Side-chain changes in a nanobody directed at peptidase M15

The site on peptidase M15 from Verrucomicrobia bacterium LW23 poses a mixed chemical problem. Its loops and strands set aromatic and aliphatic side chains among charges of both signs, so a binder must cover nonpolar surface while accommodating polar groups. Every structure and outcome described here is a computational prediction, and none has been measured.

Target sequence: MSEHTFDARSESNLKTLLPAAQVKAREWLRRCLDAGINLKIICGTRTWEEQEALYEQGRSKPGKVVTNARAGYSYHNFGIAWDFVVFSSDFTVALWNSPDMARAGRIAEAMGLEWGGSWKGFVDTPHVQINTGLTLAQMRERHRKGERIL

Starting nanobody: QVQLQESGGGLVQAGGSLRLTCALSERDPFINTLGWFRQPPGKEREFVASLELSDGSTHYTDSVKGRFTISRDNAENTLYLQMNSLKTEDTAVYYCAAERYYYYLRESRYIYWGQGTQVTVSS

This is the structural model for those sequences.
């Protein structure tokens, strides 16, 4: 195995990202782990089809509601975003309110990435993404036109 | 695909005690809460007690406070409900449940349930 192989959960999510985003996510993860933050990447890219199916759960389809975002209304639909969480030292419990969540977010910002914990209005502490300078509406327009995001 | 298996139910006289056990088949780090619910005869299932895994805090419905204690053995991946000073009103099928966090919605929902164990308190 390469010396840069991470845990299986993080690896499965990293490989869903656009190539340029994956490079940044891997470096961010390495820095966080080197800083002693016990975290994993728990979500990567979600296709538009997957997003719409999740949105319909608990609405037009049975099950519990699990998201309020339709297809194209999540940064995760564009291959540029990932979520993380800090875990207990034995990895048996996700610690969503750990102070280390913000430490990891600050590391992302120091690298020029965008951290959802610094957002105004709708804070998303687990969320990290490539800083594209685009709104979701602009990303949807690029998608419609067949233009690249990165 | 966490499976929950309750045991420890039975017939007990009012004033007596029982200890319910719930074995969890595997760990899911996104389970944030373990709980006990009960369904009295002819009534809807109701909350009894819960244990937050992150900090160990506990919560109880008013009718069982001071009589019931929820606890966990992390090494055995097992949840307990110690029921003391039992009353006939405590007669119910007791269910173990696990609440999973859905970070897309910033919401938690009980999605893993055991099949239940009968507790009958006779006068």

Numbering is sequential along each chain, without an antibody scheme. Initially, binder loops CDR1 and CDR2 lie mainly against the target stretch from Phe87 to Trp96, while CDR3 reaches from Trp96 past Asp83 to the target loop from Lys64 to Thr67. All changes are made in the binder, and each trial is compared with its parent, the best design so far.

Trial 1 makes Tyr104→Arg, replacing a ring that rests on target Cys43 and Arg46 and hydrogen-bonds to the latter. The variant ranks higher and becomes the parent. Arg104 forms a salt bridge with target Asp83, which may outweigh its closeness to the positive Arg46. Binder framework residue Asn74 also gains a hydrogen bond to target Asp90.

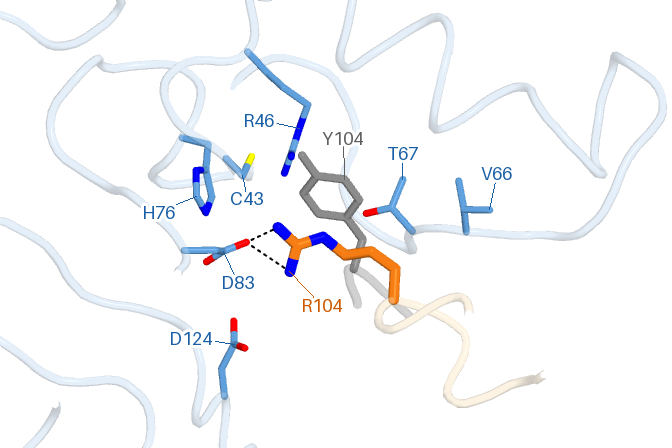
Tyr104→Arg, with the old side chain gray, the new one orange, and target residues including Cys43, Arg46 and Asp83 blue. The close-ups each come from a single predicted structure, whose polar contacts are dashed; the text counts only contacts that most of the models share.

Trial 2, Leu53→Trp + Leu105→Phe, alters leucines that touch target Val93 and the Val65–Val66 pair, respectively. It ranks far lower and is dropped. No reliable binding geometry emerges, perhaps because one or both rings are too bulky for these valine surfaces.

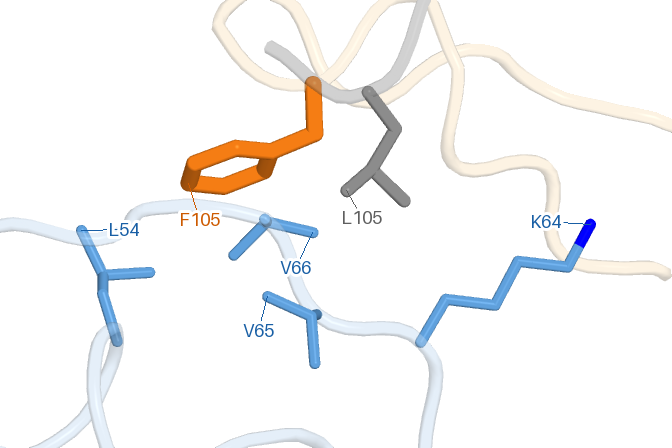
Leu105→Phe beside target Lys64, Val65 and Val66.

Trial 3 introduces Arg100→Tyr at a CDR3 position with no consistent target contact. The change is expected to hurt greatly in this parent and is not kept. The nanobody can no longer be placed with confidence, which the contacts do not explain.

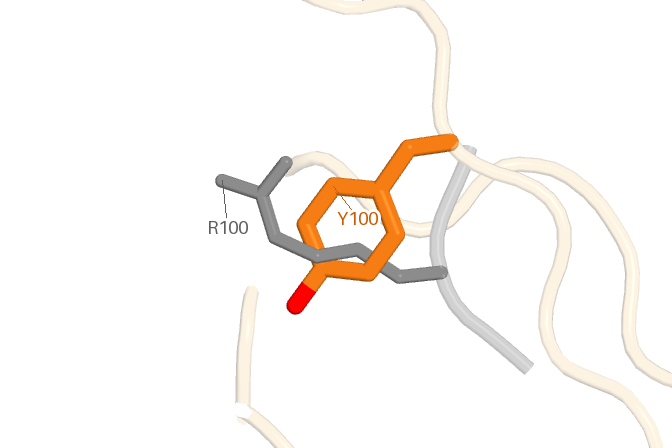
Arg100→Tyr, with no target residue near enough to draw.

Trial 4 combines Leu53→Met + Tyr101→Lys + Arg109→Lys, at positions lying against target Val93, Trp96 and Lys64, respectively. The result is expected to be a much weaker binder, so the parent stays. Its pose is uncertain; losing the aromatic contact with Trp96 is one plausible cause.

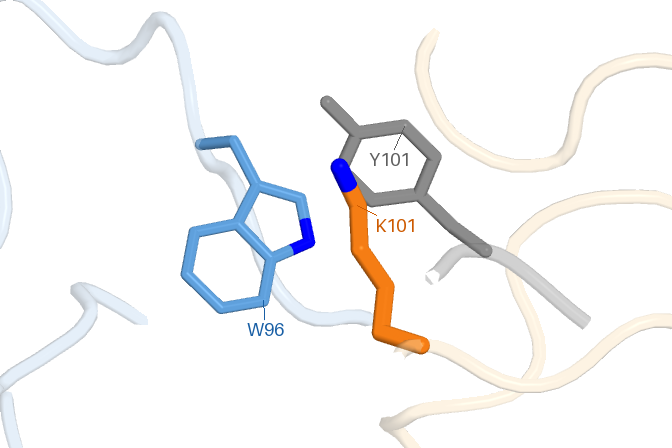
Tyr101→Lys beside target Trp96.

In trial 5, Arg27→Ser + Ser54→Arg, the original arginine rests on target Thr92 and the serine grazes target Val93 and Leu95. The pair ranks far worse and is discarded. No dependable complex is predicted. Either shortening residue 27 or placing a large cation by nonpolar residues could be responsible.

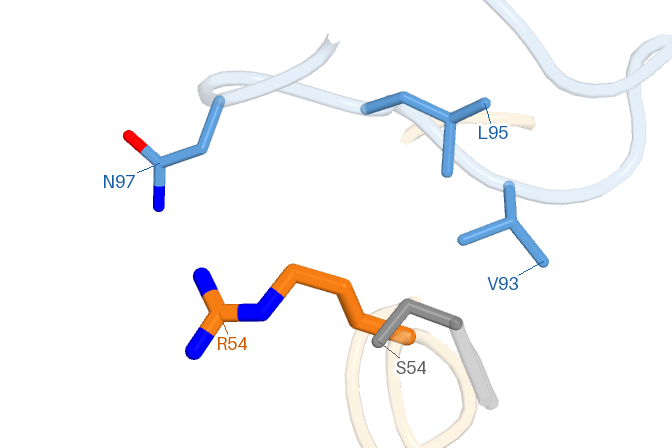
Ser54→Arg near target Val93, Leu95 and Asn97.

Trial 6, Phe30→Ile + Arg104→Asn, replaces a ring nestled against target Ile42, Ala94 and Trp96, along with the arginine paired with target Asp83. It is expected to reduce affinity sharply and is rejected. The binding mode is unresolved, possibly because isoleucine cannot cover the surface that the phenyl ring does.

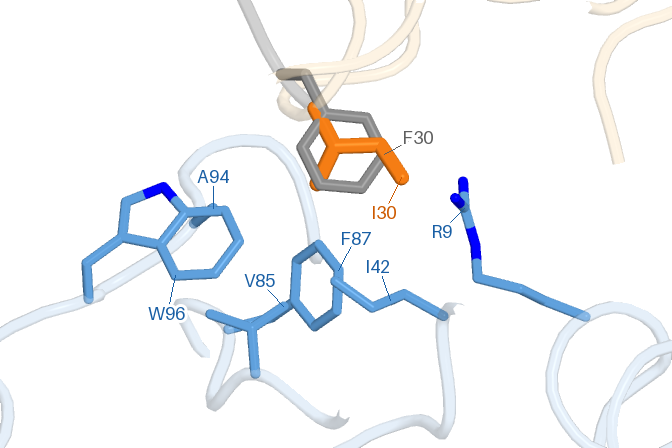
Phe30→Ile among target residues including Ile42, Ala94 and Trp96.

Trial 7 makes Glu107→Tyr + Arg109→Asp. Glu107 has no persistent partner, while Arg109 lies against the like-charged target Lys64. The variant ranks lower, leaving the parent in place. Although aspartate could complement the lysine, there is no trustworthy pose from which to read a cause.

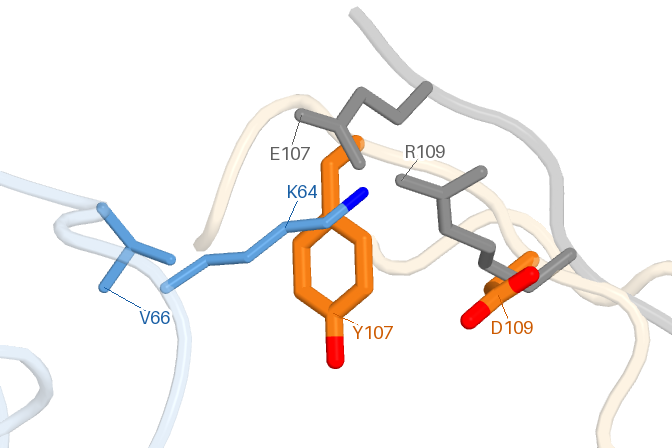
Glu107→Tyr + Arg109→Asp near target Lys64 and Val66.

Trial 8 pairs Pro29→Asp + Glu107→Asp. The proline touches target Phe87 and shares a backbone hydrogen bond with target Ala94; the glutamate lacks a stable contact. These changes are expected to hurt badly and are dropped. Placement becomes uncertain, plausibly because a carboxylate is costly to desolvate beside Phe87.

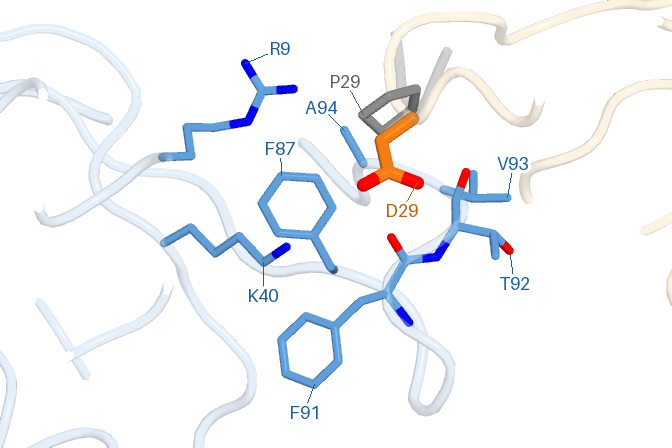
Pro29→Asp, overlaid on the parent's pose, near target Phe87, Val93 and Ala94.

Trial 9 makes Pro29→Ala + Glu99→Lys + Arg109→Glu. Pro29 meets target Phe87 and Ala94, Glu99 has no regular partner, and Arg109 adjoins target Lys64. The combination is expected to enhance affinity and becomes the parent. Ala29 keeps the proline's contacts and adds target Val93, Lys99 stays unengaged, and Glu109 forms a salt bridge with Lys64. Turning repulsion into attraction probably contributes, though no change is isolated.

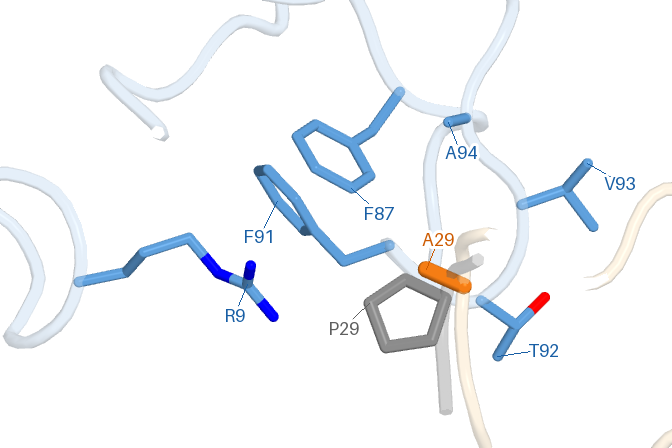
Pro29→Ala beside target Phe87, Val93 and Ala94.

Trial 10, Tyr103→Asn, replaces a residue that contacts target Ile42, Asp83, Trp96 and Pro126 and hydrogen-bonds to Asp83. It ranks far lower, and the tyrosine is retained. The complex loses its defined geometry, probably because asparagine is too small to span the nonpolar surface and reach the carboxylate.

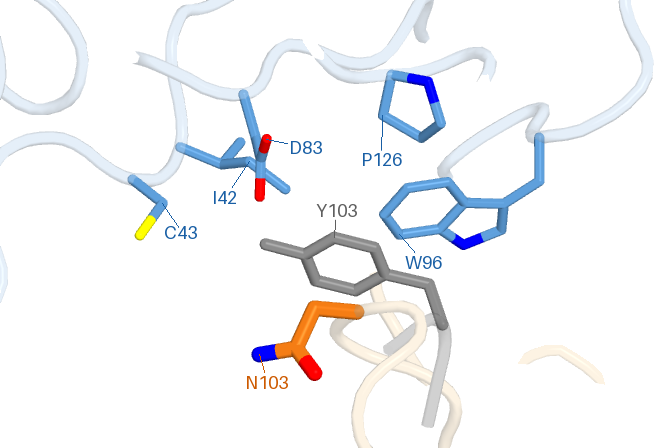
Tyr103→Asn amid target Ile42, Asp83, Trp96 and Pro126.

Trial 11, Arg104→Trp + Leu105→Pro, changes the arginine bridging to target Asp83 and the leucine covering target Val65, Val66 and Thr67. A weaker binder is expected, and neither change is kept. Trp104 lies along target Val66 to Asn68 and hydrogen-bonds to the Val66 backbone, but Pro105 only brushes Val65. Binder Tyr103 loses its contact with target Ile42 and its hydrogen bond to Asp83, and binder Arg106 leaves target Phe122. These losses appear to outweigh the gains.

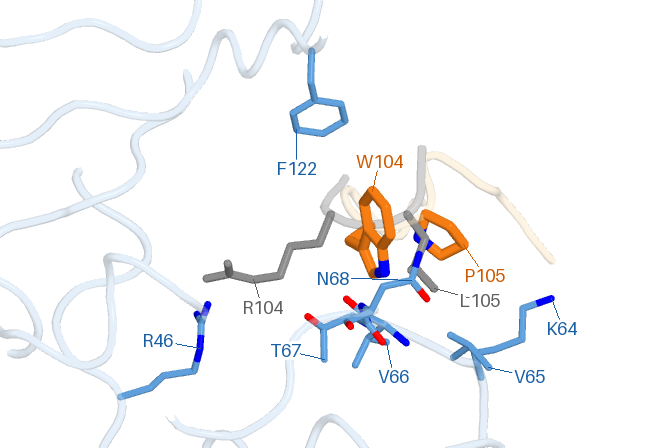
Arg104→Trp + Leu105→Pro along target Val65, Val66, Thr67 and Asn68.

Trial 12 makes Arg104→Ile + Arg106→His. The first arginine pairs with target Asp83 near Arg46; the second touches target Phe122 and hydrogen-bonds to the Val123 backbone. This design ranks better and is carried forward. Ile104 rests on target Thr67, and His106 skims Phe122 and Val123. The salt bridge thus seems dispensable, perhaps because removing it also relieves repulsion from Arg46.

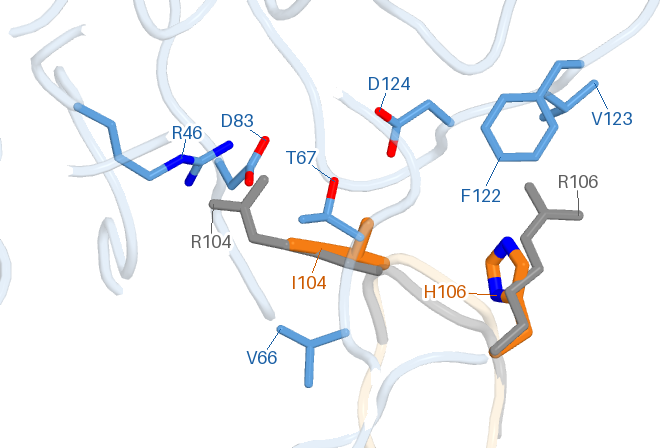
Arg104→Ile + Arg106→His with target Arg46, Thr67, Asp83, Phe122 and Val123.

Trial 13, Arg100→Tyr + His106→Arg, alters an arginine with no lasting target contact and a histidine lightly touching target Phe122 and Val123. The pair is expected to help and gives the new parent. Arg106 regains its hydrogen bond to the Val123 backbone, a possible source of the gain, while Tyr100 remains unengaged. Given trial 3, the effect of Tyr100 apparently depends on the surrounding sequence.

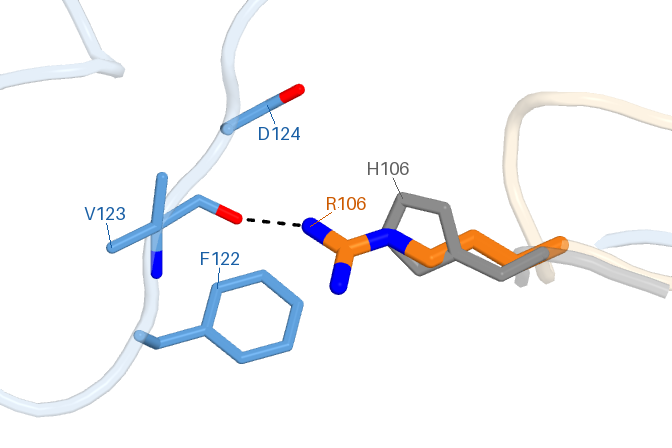
His106→Arg beside target Phe122, Val123 and Asp124.

Trial 14 applies Tyr101→Ala to a ring that leans on target Trp96. Affinity is expected to be greatly reduced, so the parent stands. No convincing pose remains, suggesting that this aromatic contact helps to anchor CDR3.

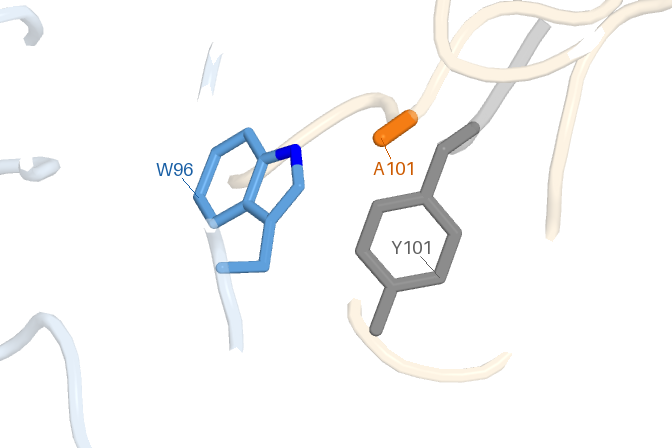
Tyr101→Ala next to target Trp96.

In trial 15, Phe30→Asp + Leu105→Thr, the old residues cover target Ile42, Ala94 and Trp96, and target Val65 to Thr67, respectively. The variant ranks far worse and is set aside. Its position on the target is unclear; smaller, more polar side chains probably suit these patches poorly.

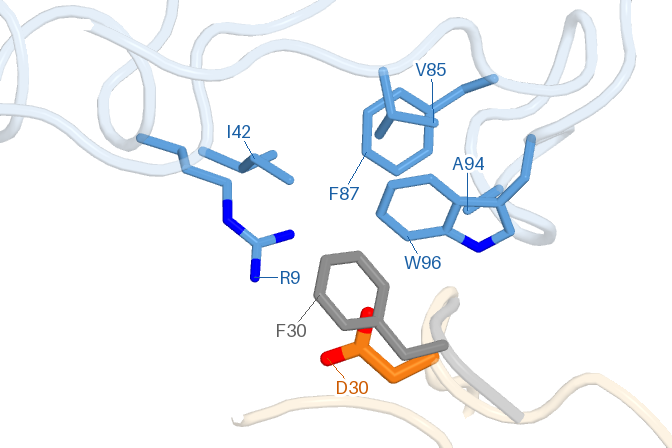
Phe30→Asp, superposed on the parent's pose, near target Ile42, Ala94 and Trp96.

Trial 16 makes Ser54→Asn + Arg106→Ala, where the serine grazes target Val93 and Leu95 and the arginine bonds to the backbone of target Val123. It ranks lower and is not adopted. Asn54 keeps the same faint contacts while Ala106 has no steady partner, making the lost hydrogen bond the likelier cause.

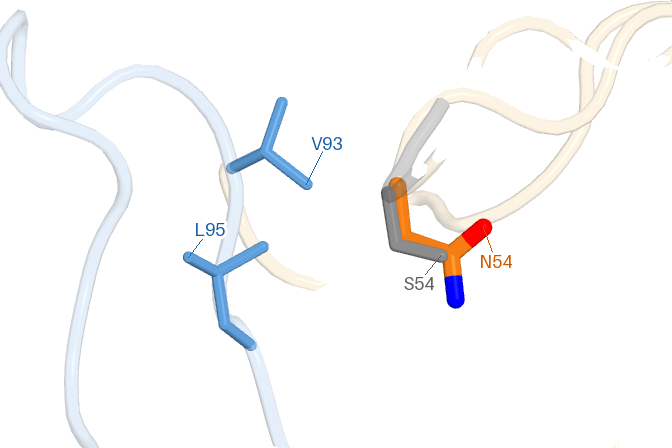
Ser54→Asn near target Val93 and Leu95.

Trial 17 introduces Tyr103→Asp + Ile104→Pro. The tyrosine sits among target Ile42, Asp83, Trp96 and Pro126, while the isoleucine now just reaches target Arg46 and Val66. The changes are expected to hurt severely and are discarded. No pose is well supported. Aspartate may repel Asp83 besides losing the ring's contacts, and proline may distort the loop.

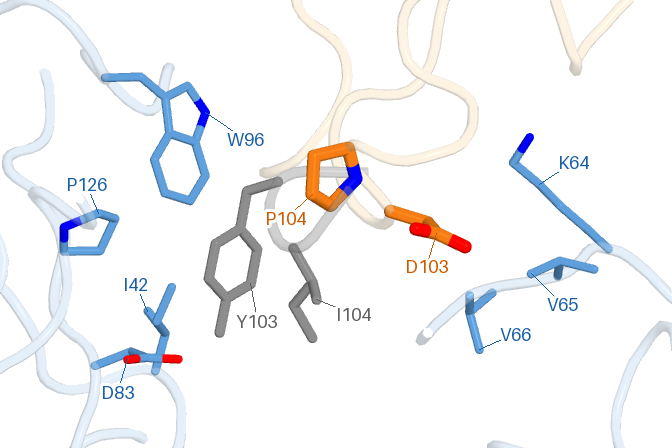
Tyr103→Asp + Ile104→Pro, overlaid on the parent's pose, with target Ile42, Val66, Asp83 and Trp96.

Trial 18, Ala29→Pro + Leu105→Gly, changes the alanine against target Phe87, Val93 and Ala94 and the leucine over target Val65 to Thr67. It ranks much lower, and the parent is kept. Pro29 retains the alanine's contacts and adds target Thr92, but Gly105 scarcely reaches Val66. Binder Arg106 gains a salt bridge with target Asp124, while binder Asn74 loses its bond to target Asp90. Since earlier parents carry Pro29, the missing leucine is the more plausible cause.

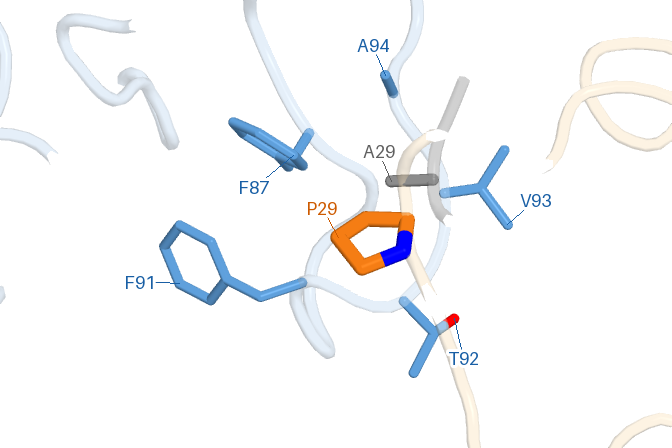
Ala29→Pro beside target Phe87, Thr92, Val93 and Ala94.

The best design is that of trial 13, which ranks far higher than the start and has a confidently predicted interface. It carries Pro29→Ala + Glu99→Lys + Arg100→Tyr + Tyr104→Ile + Arg109→Glu.

Final sequence: QVQLQESGGGLVQAGGSLRLTCALSERDAFINTLGWFRQPPGKEREFVASLELSDGSTHYTDSVKGRFTISRDNAENTLYLQMNSLKTEDTAVYYCAAKYYYYILRESEYIYWGQGTQVTVSS

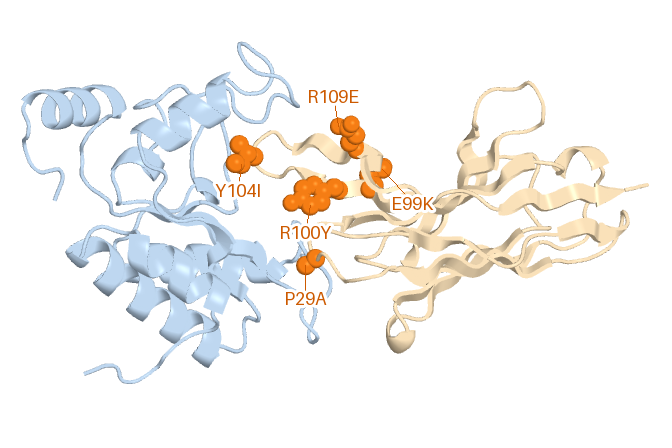
The whole final complex, with the target pale blue, the binder pale orange and side chains that differ from the start as orange spheres.

The predictions favor a binder that surrounds target Trp96 with aromatic residues. Tyr101 and Tyr103 are each supported by a single change, and Tyr103 also hydrogen-bonds to target Asp83. Combined changes suggest keeping binder Phe30 in this cluster, Leu105 on target Val65 to Thr67 and, less clearly, Leu53 on target Val93 and Arg27 on target Thr92. Binder position 29 suits a small nonpolar residue whose backbone pairs with target Ala94.

Around this core, the models favor binder Arg106 at the backbone of target Val123, and glutamates at binder positions 107 and 109, both of which pair with target Lys64 in the final complex. Binder position 104 accepts arginine or isoleucine. The predictions disfavor trimming the core rings, putting charge against the nonpolar patches and introducing proline or glycine in the middle of CDR3, although the last two cautions rest on combined changes.